# Fitting a helical minibinder to an outer membrane lipoprotein-sorting protein

The site on this outer membrane lipoprotein-sorting protein mixes aliphatic and aromatic side chains with lysines, glutamines and a histidine, spread over strands, helices and loops. The chemical problem for an 87-residue minibinder was to cover the nonpolar surface without stranding the polar groups within it. All structures and effects described here were predicted by computation and evaluated at the binding interface, not measured.

Target sequence: MRNHPAFYLLASLLAFTACSNITQKPVTGQPDKYIDLPGYFKSEEKLLVQSGSTMEKRVLLNGQSTEATFDSKDSNAVQHLLKPFLDIDLNKPSLRDAYDTTSLTDPFSGRKSVIYKSKGEQTSPEEITMELDKNGTIQQVTVQSYTSNMVYEYRQHLIYQRGKSILINTYQKIAFLSPKELEISVKAAGKNQL

Starting binder: HLSEEERKKKLVEEVKNQFLGVLDIIQSELYLLNGDIPGYKEENIKEFREFAKKRIEAVVSPEEKEVIEELRKKAEELIEEFKKKYF

The predicted pose of the binder on its target:
Amino acid sequence: MRNHPAFYLLASLLAFTACSNITQKPVTGQPDKYIDLPGYFKSEEKLLVQSGSTMEKRVLLNGQSTEATFDSKDSNAVQHLLKPFLDIDLNKPSLRDAYDTTSLTDPFSGRKSVIYKSKGEQTSPEEITMELDKNGTIQQVTVQSYTSNMVYEYRQHLIYQRGKSILINTYQKIAFLSPKELEISVKAAGKNQL
Amino acid sequence: HLSEEERKKKLVEEVKNQFLGVLDIIQSELYLLNGDIPGYKEENIKEFREFAKKRIEAVVSPEEKEVIEELRKKAEELIEEFKKKYF
């Protein structure tokens, strides 16, 4: 008989296990509630430095644009650029229950979106969106942060597109300073092996 | 009456955290611009000190003179620490 009960159970278990347990990885004894973004961006920093790509940087400051290039082998330049992303750690104790998690999977591509949305208006970042490919690799991270008090107003919008681009938008109004709008856009100039 | 003392302590911490937030914004901008921060000069540090003093005095009553002096000293220490690191 081609329809053994053990065969269907084994095939069913393997498919179910392969989809869920591989992406969960072995537990290290303390479960993380949220994706390890500092670990992800430390890996991305290392890969960027190792790639040695020419990076095109555009800085827009209050409407004034400057452009430059740098080599991603410059680890200090890469670290400074990734600093806002490296500082996002949702797994610290003070944030353990601060976010609602939503997961959406595109059934045609197998791509997955994971969204962390703050439960409270005083928690920053207020929203983080991660786009994962079918293999569970993060391909894009978007972060929205806003803080306002009597001394300053600060808005930050971060977009990391793996292997493509980095965008950092900030607006700041510090009480004794003029408002400042800063956009930093970085793109890989291309990877020619010649 | 612990609730009233807790309220004052909470307000002082909020003001302190607001000034730490300003220093964090400036530090973040320094990293993003690789140390080229337009408009951050010694004069701006002096203006920031005067603003911090006025802000502290605005949120704490004159009857709380000892609290005002303590918070002002802590804010000044934070400003000097930042200045040593980046200017």

Each variant carried one replacement in the binder and was compared with the parent, the best design up to that point.

## Aspartate in place of Leu32

Aspartate in place of Leu32 was predicted to be strongly deleterious. In the parent, this first-helix leucine lay against the target's Pro84, Ile168 and Ile184, while its backbone hydrogen-bonded to the target's Lys57. The variant could not be placed reliably, probably because a carboxylate is costly to strip of water among nonpolar neighbours.

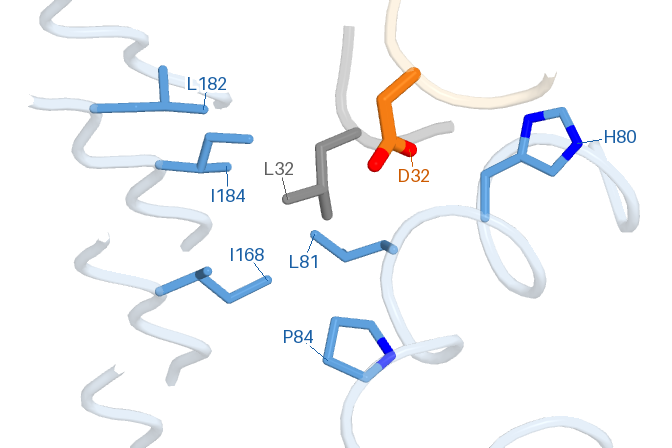
Aspartate (new side chain, orange) in place of Leu32 (old, gray), overlaid on the parent's pose, with target residues including Pro84, Ile168 and Ile184 in blue. In every panel, a dashed line is a polar contact in that particular model; the text follows the consensus of the predictions, so the two can differ.

## Lysine in place of Arg55

With lysine in place of Arg55, predicted affinity was about the same. The arginine, in the second helix, had rested on the target's Met150 and Val151. Lysine made no consistent contact and the binder shifted, which suggests that those contacts were dispensable. The parent was retained.

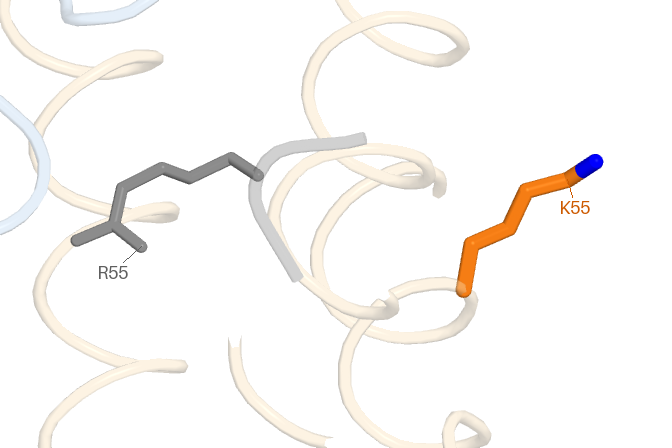
Lysine in place of Arg55, with the parent overlaid on the new pose and no target residue near enough to show.

## Phenylalanine in place of Ser28

Phenylalanine in place of Ser28 was predicted to be beneficial, and this variant became the parent. The first-helix serine had only grazed the target's Tyr154, whereas the ring reached its Pro84, Gln156 and Thr170, plausibly filling underused space.

The binder also shifted. Its Tyr31 gained hydrogen bonding with the target's His80, while its Leu32 lost contact with Pro84 and the backbone bond to Lys57. The benefit may therefore have extended beyond the ring itself.

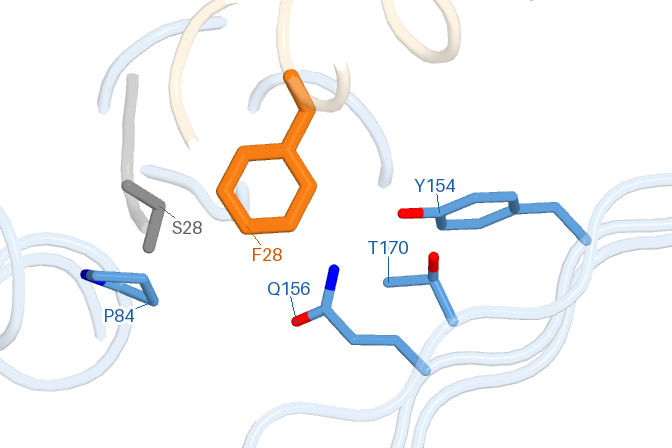
Phenylalanine in place of Ser28 near target Pro84, Tyr154, Gln156 and Thr170, with the parent overlaid on the new pose.

## Isoleucine in place of Leu32

The variant with isoleucine in place of Leu32 was predicted to bind far more weakly. Leucine now sat among the target's Ile168, Leu182 and Ile184, and its isomer yielded no dependable binding arrangement. Taken with the aspartate result, this suggests that the position needed shape as well as hydrophobicity. Isoleucine branches closer to the backbone, which alters its reach and suits a helix less well.

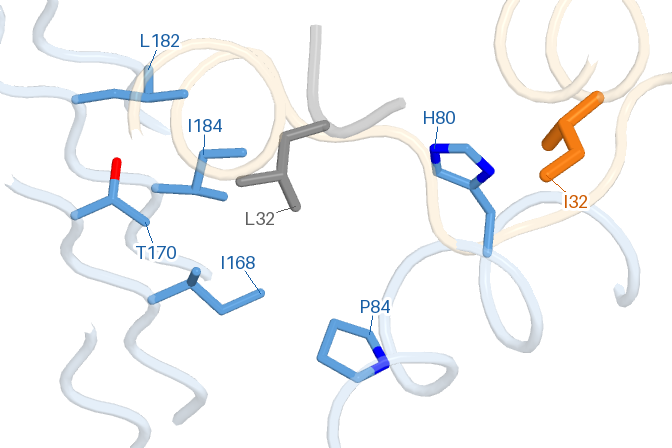
Isoleucine in place of Leu32, overlaid on the parent's pose, near target Pro84, Ile168, Leu182 and Ile184.

## Valine in place of Glu29

Predicted affinity was much lower with valine in place of Glu29. This first-helix glutamate had hydrogen-bonded to the target's Gln172 and formed a salt bridge with its Lys180. Valine's side chain can do neither, which may explain why the modelled complex became uncertain.

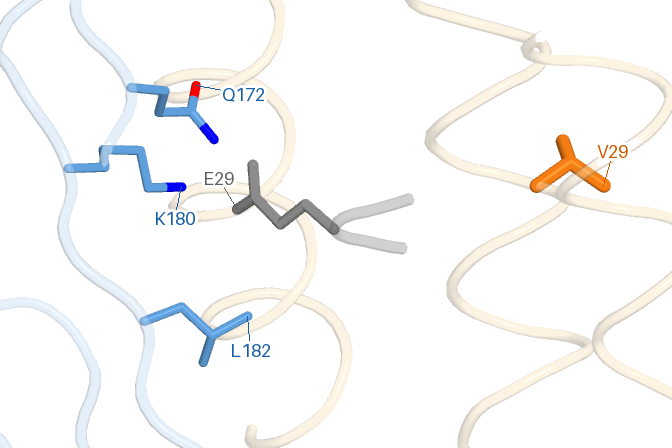
Valine in place of Glu29, overlaid on the parent's pose, beside target Gln172, Lys180 and Leu182.

## Leucine in place of Tyr31

Leucine in place of Tyr31 was predicted to be deleterious. Like the tyrosine, it touched the target's helical His80 and Lys83, but the hydrogen bonding with His80 disappeared.

As the binder shifted, its Val15 and Gln18 gained contact with the target's Met150. Meanwhile, its Ile25 left the target's Gln172, and its Leu32 and Leu33 left Leu182. The tyrosine may have helped keep the first helix seated on the strands.

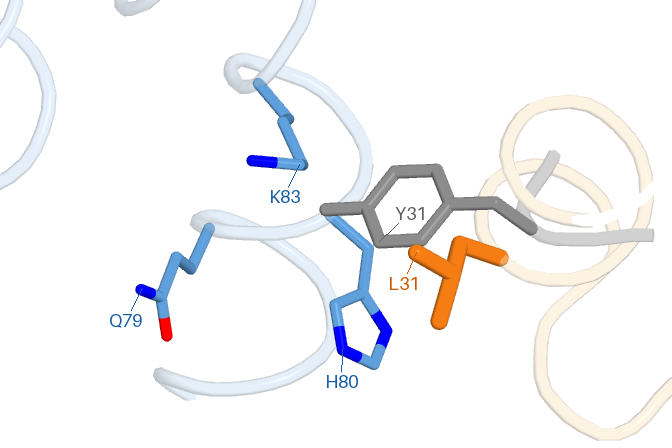
Leucine in place of Tyr31 beside target Gln79, His80 and Lys83.

## Arginine in place of Glu29

Arginine in place of Glu29 was predicted to weaken binding greatly. No trustworthy pose emerged to replace the one in which glutamate engaged the target's Gln172 and Lys180. Arginine could repel that lysine, but uncharged valine also fared badly, so loss of the carboxylate was the simplest shared explanation.

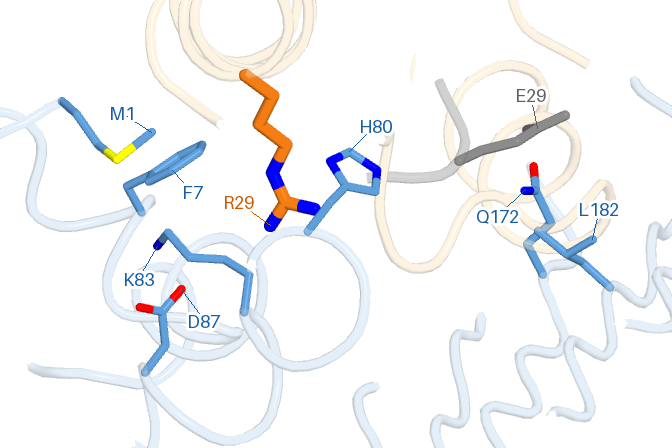
Arginine in place of Glu29, overlaid on the parent's pose, with target residues including His80, Lys83, Gln172 and Leu182.

## Leucine in place of Arg49

For leucine in place of Arg49, predicted affinity was far lower. Neither side chain at this second-helix position touched the target consistently, yet the binder adopted a different pose. The contacts did not explain the loss.

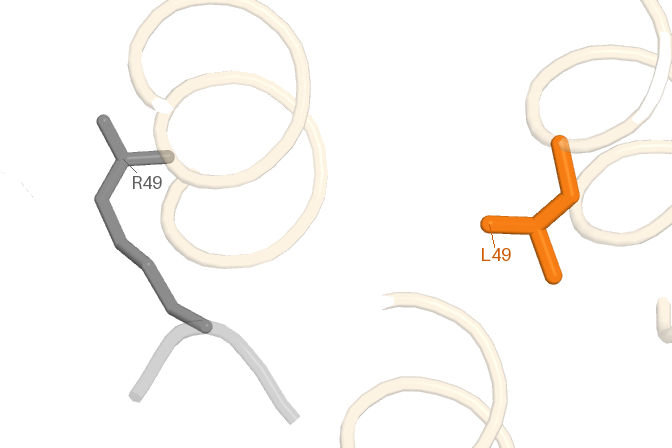
Leucine in place of Arg49, with the parent overlaid on the new pose and no target residue within drawing range.

## Glutamine in place of Ile25

A strongly deleterious effect was predicted for glutamine in place of Ile25. The first-helix isoleucine had nestled against the target's Leu13, Tyr152, Tyr154 and Gln172, and the variant's placement was left unresolved. A flexible, polar side chain was probably a poor substitute for compact hydrocarbon against the aromatic rings.

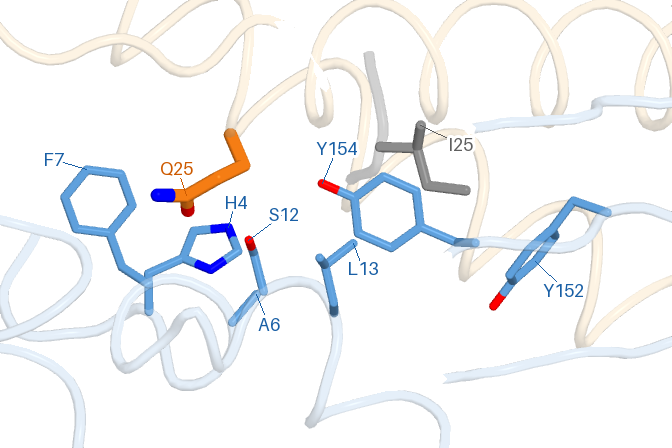
Glutamine in place of Ile25, overlaid on the parent's pose, with target residues including Leu13, Tyr152 and Tyr154.

## Methionine in place of Ile25

With methionine in place of Ile25, the binder was predicted to bind much more weakly. Methionine kept the target's Tyr152 and Tyr154 but exchanged Leu13 and Gln172 for Ile174. The pose shifted, breaking the hydrogen bonds from the binder's Glu29 to Gln172 and from its Tyr31 to His80.

Both replacements at this position were longer and more flexible than isoleucine, so its compact, branched shape probably mattered beyond its nonpolar character.

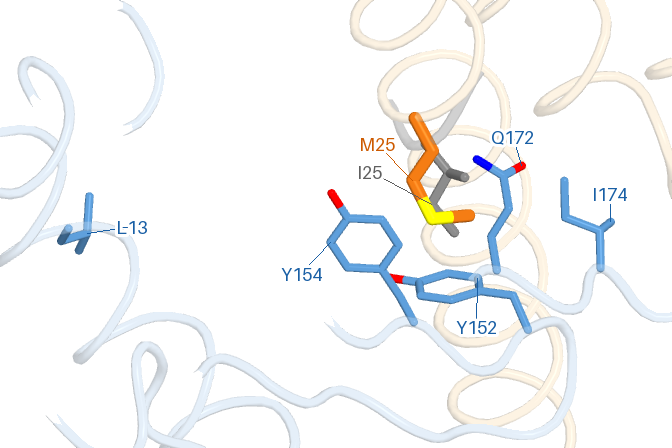
Methionine in place of Ile25 among target Leu13, Tyr152, Tyr154, Gln172 and Ile174.

## Glutamine in place of Asn34

Glutamine in place of Asn34 gave a much higher predicted affinity and was carried forward. In the parent, this loop asparagine made only glancing contact with the target's His80. Glutamine, one methylene longer, both lay against the histidine and hydrogen-bonded to it. The extra reach plausibly helped, although the binder also took up a different pose, so the gain could not be assigned to that bond alone.

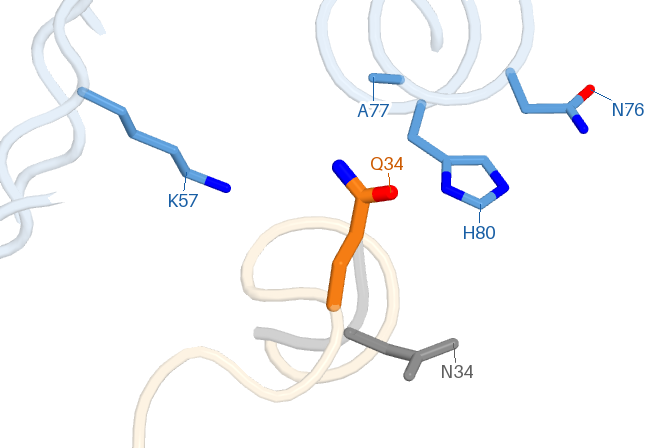
Glutamine in place of Asn34 near target Lys57, Asn76, Ala77 and His80.

## Arginine in place of Asn44

The variant with arginine in place of Asn44 was predicted to bind more tightly and became the parent. The second-helix asparagine had hydrogen-bonded to the target's Lys180. Arginine instead bonded to the target's Gln172 and lay along Lys180, despite their like charges.

The binder's Glu43 gained a salt bridge with that lysine, perhaps offsetting the repulsion, and its Asp36 gained contact with the target's Lys57. These gains apparently outweighed the loss of the binder's Glu29 contacts with target Thr170 and Leu182.

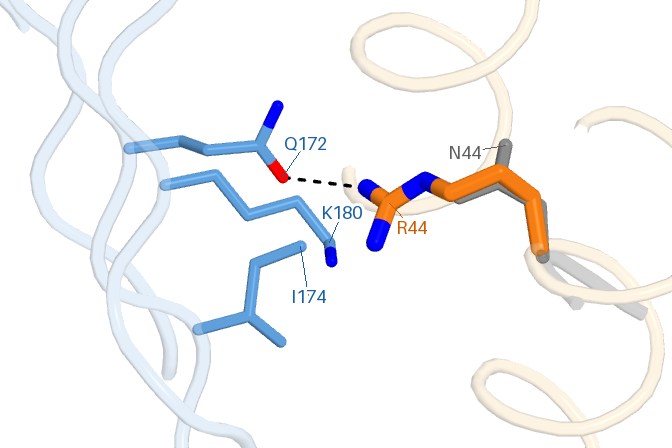
Arginine in place of Asn44 beside target Gln172, Ile174 and Lys180.

## Histidine in place of Phe51

Histidine in place of Phe51 was predicted to be neutral and was not kept. From the second helix, phenylalanine had covered the target's Val151 and the stretch from Ile174 to Leu177. Histidine retained Ile174 and Leu177 and hydrogen-bonded to the backbone of Ala175. That bond may have compensated for the reduced nonpolar contact.

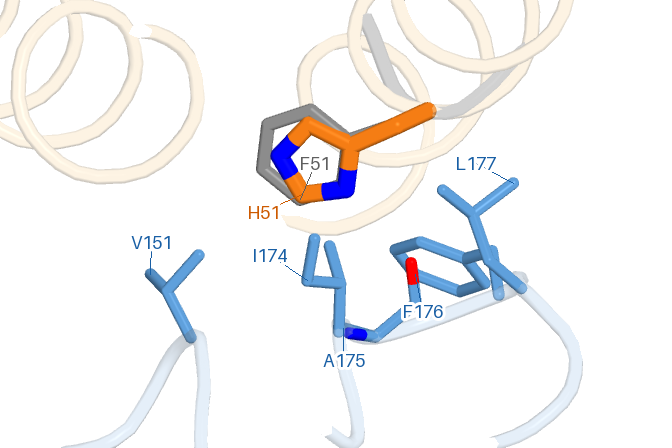
Histidine in place of Phe51 near target Val151, Ile174, Ala175, Phe176 and Leu177.

## Isoleucine in place of Glu50

Predicted affinity hardly changed with isoleucine in place of Glu50, so the parent stayed. Both side chains touched the target's loop residue Leu177 from the second helix. Glutamate's methylenes may already have supplied what little nonpolar contact was available.

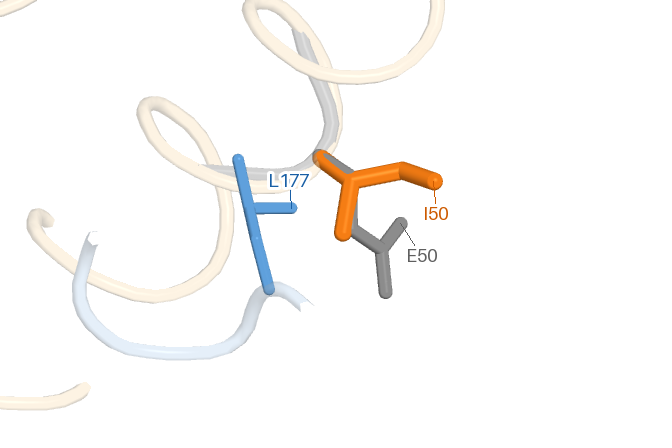
Isoleucine in place of Glu50 beside target Leu177, with the parent overlaid on the new pose.

## Arginine in place of Asp36

Arginine in place of Asp36 was predicted to be highly deleterious. The loop aspartate had touched the target's Lys57 and Val59 and formed a salt bridge with the lysine. Arginine put a positive charge beside Lys57, probably turning attraction into repulsion. The binder shifted, and its Glu43 lost the salt bridge to the target's Lys180.

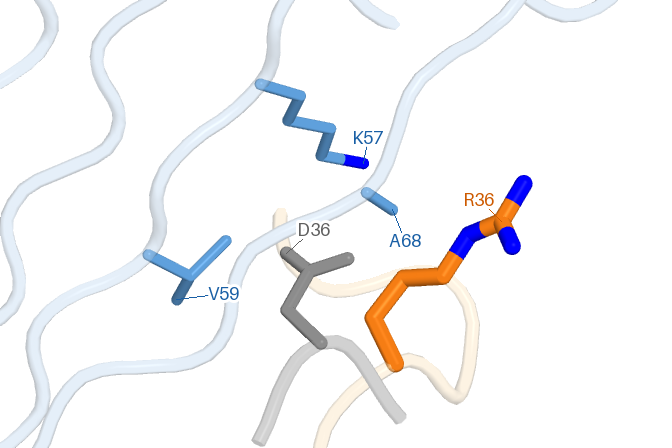
Arginine in place of Asp36 near target Lys57, Val59 and Ala68.

## The resulting design

The best design combined phenylalanine in place of Ser28, glutamine in place of Asn34 and arginine in place of Asn44. Its interface was modelled with confidence, and its predicted affinity was far higher than that of the starting binder.

Final binder: HLSEEERKKKLVEEVKNQFLGVLDIIQFELYLLQGDIPGYKEERIKEFREFAKKRIEAVVSPEEKEVIEELRKKAEELIEEFKKKYF

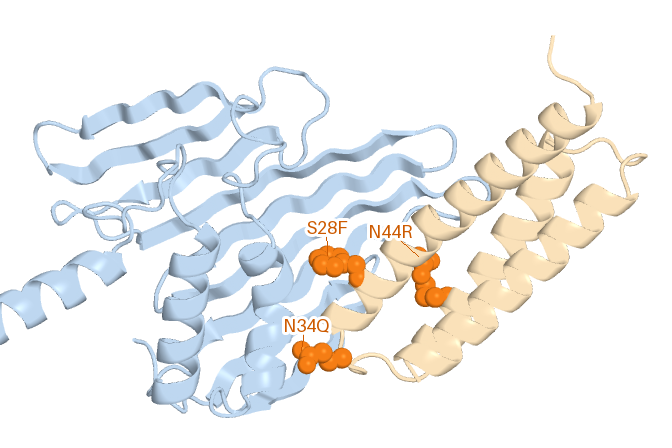
The final complex, with the target in pale blue, the binder in pale orange and the side chains that differ from the start as orange spheres.

## What the predictions favored at this site

The predictions favored closely fitted nonpolar side chains on the binder's first helix: Ile25 against the target's Tyr152 and Tyr154, Phe28 against Pro84 and Gln156, and Leu32 against Ile168 and Ile184.

Around these, they favored specific polar partners. The binder's Glu29 and Arg44 engaged the target's Gln172, Asp36 paired with Lys57, and Glu43 and Glu47 paired with Lys180. The binder's Tyr31 and Gln34 flanked the target's His80, although their hydrogen bonds to it did not persist in the final model. Binder positions 50, 51 and 55 each tolerated the one replacement tried.

The changes to avoid, by these predictions, were polar or differently shaped side chains at binder positions 25 and 32, loss of the carboxylate at 29, and charge reversal at 36. Leucine was also disfavored at 31 and at 49, the latter showing that even a position without steady target contact could matter.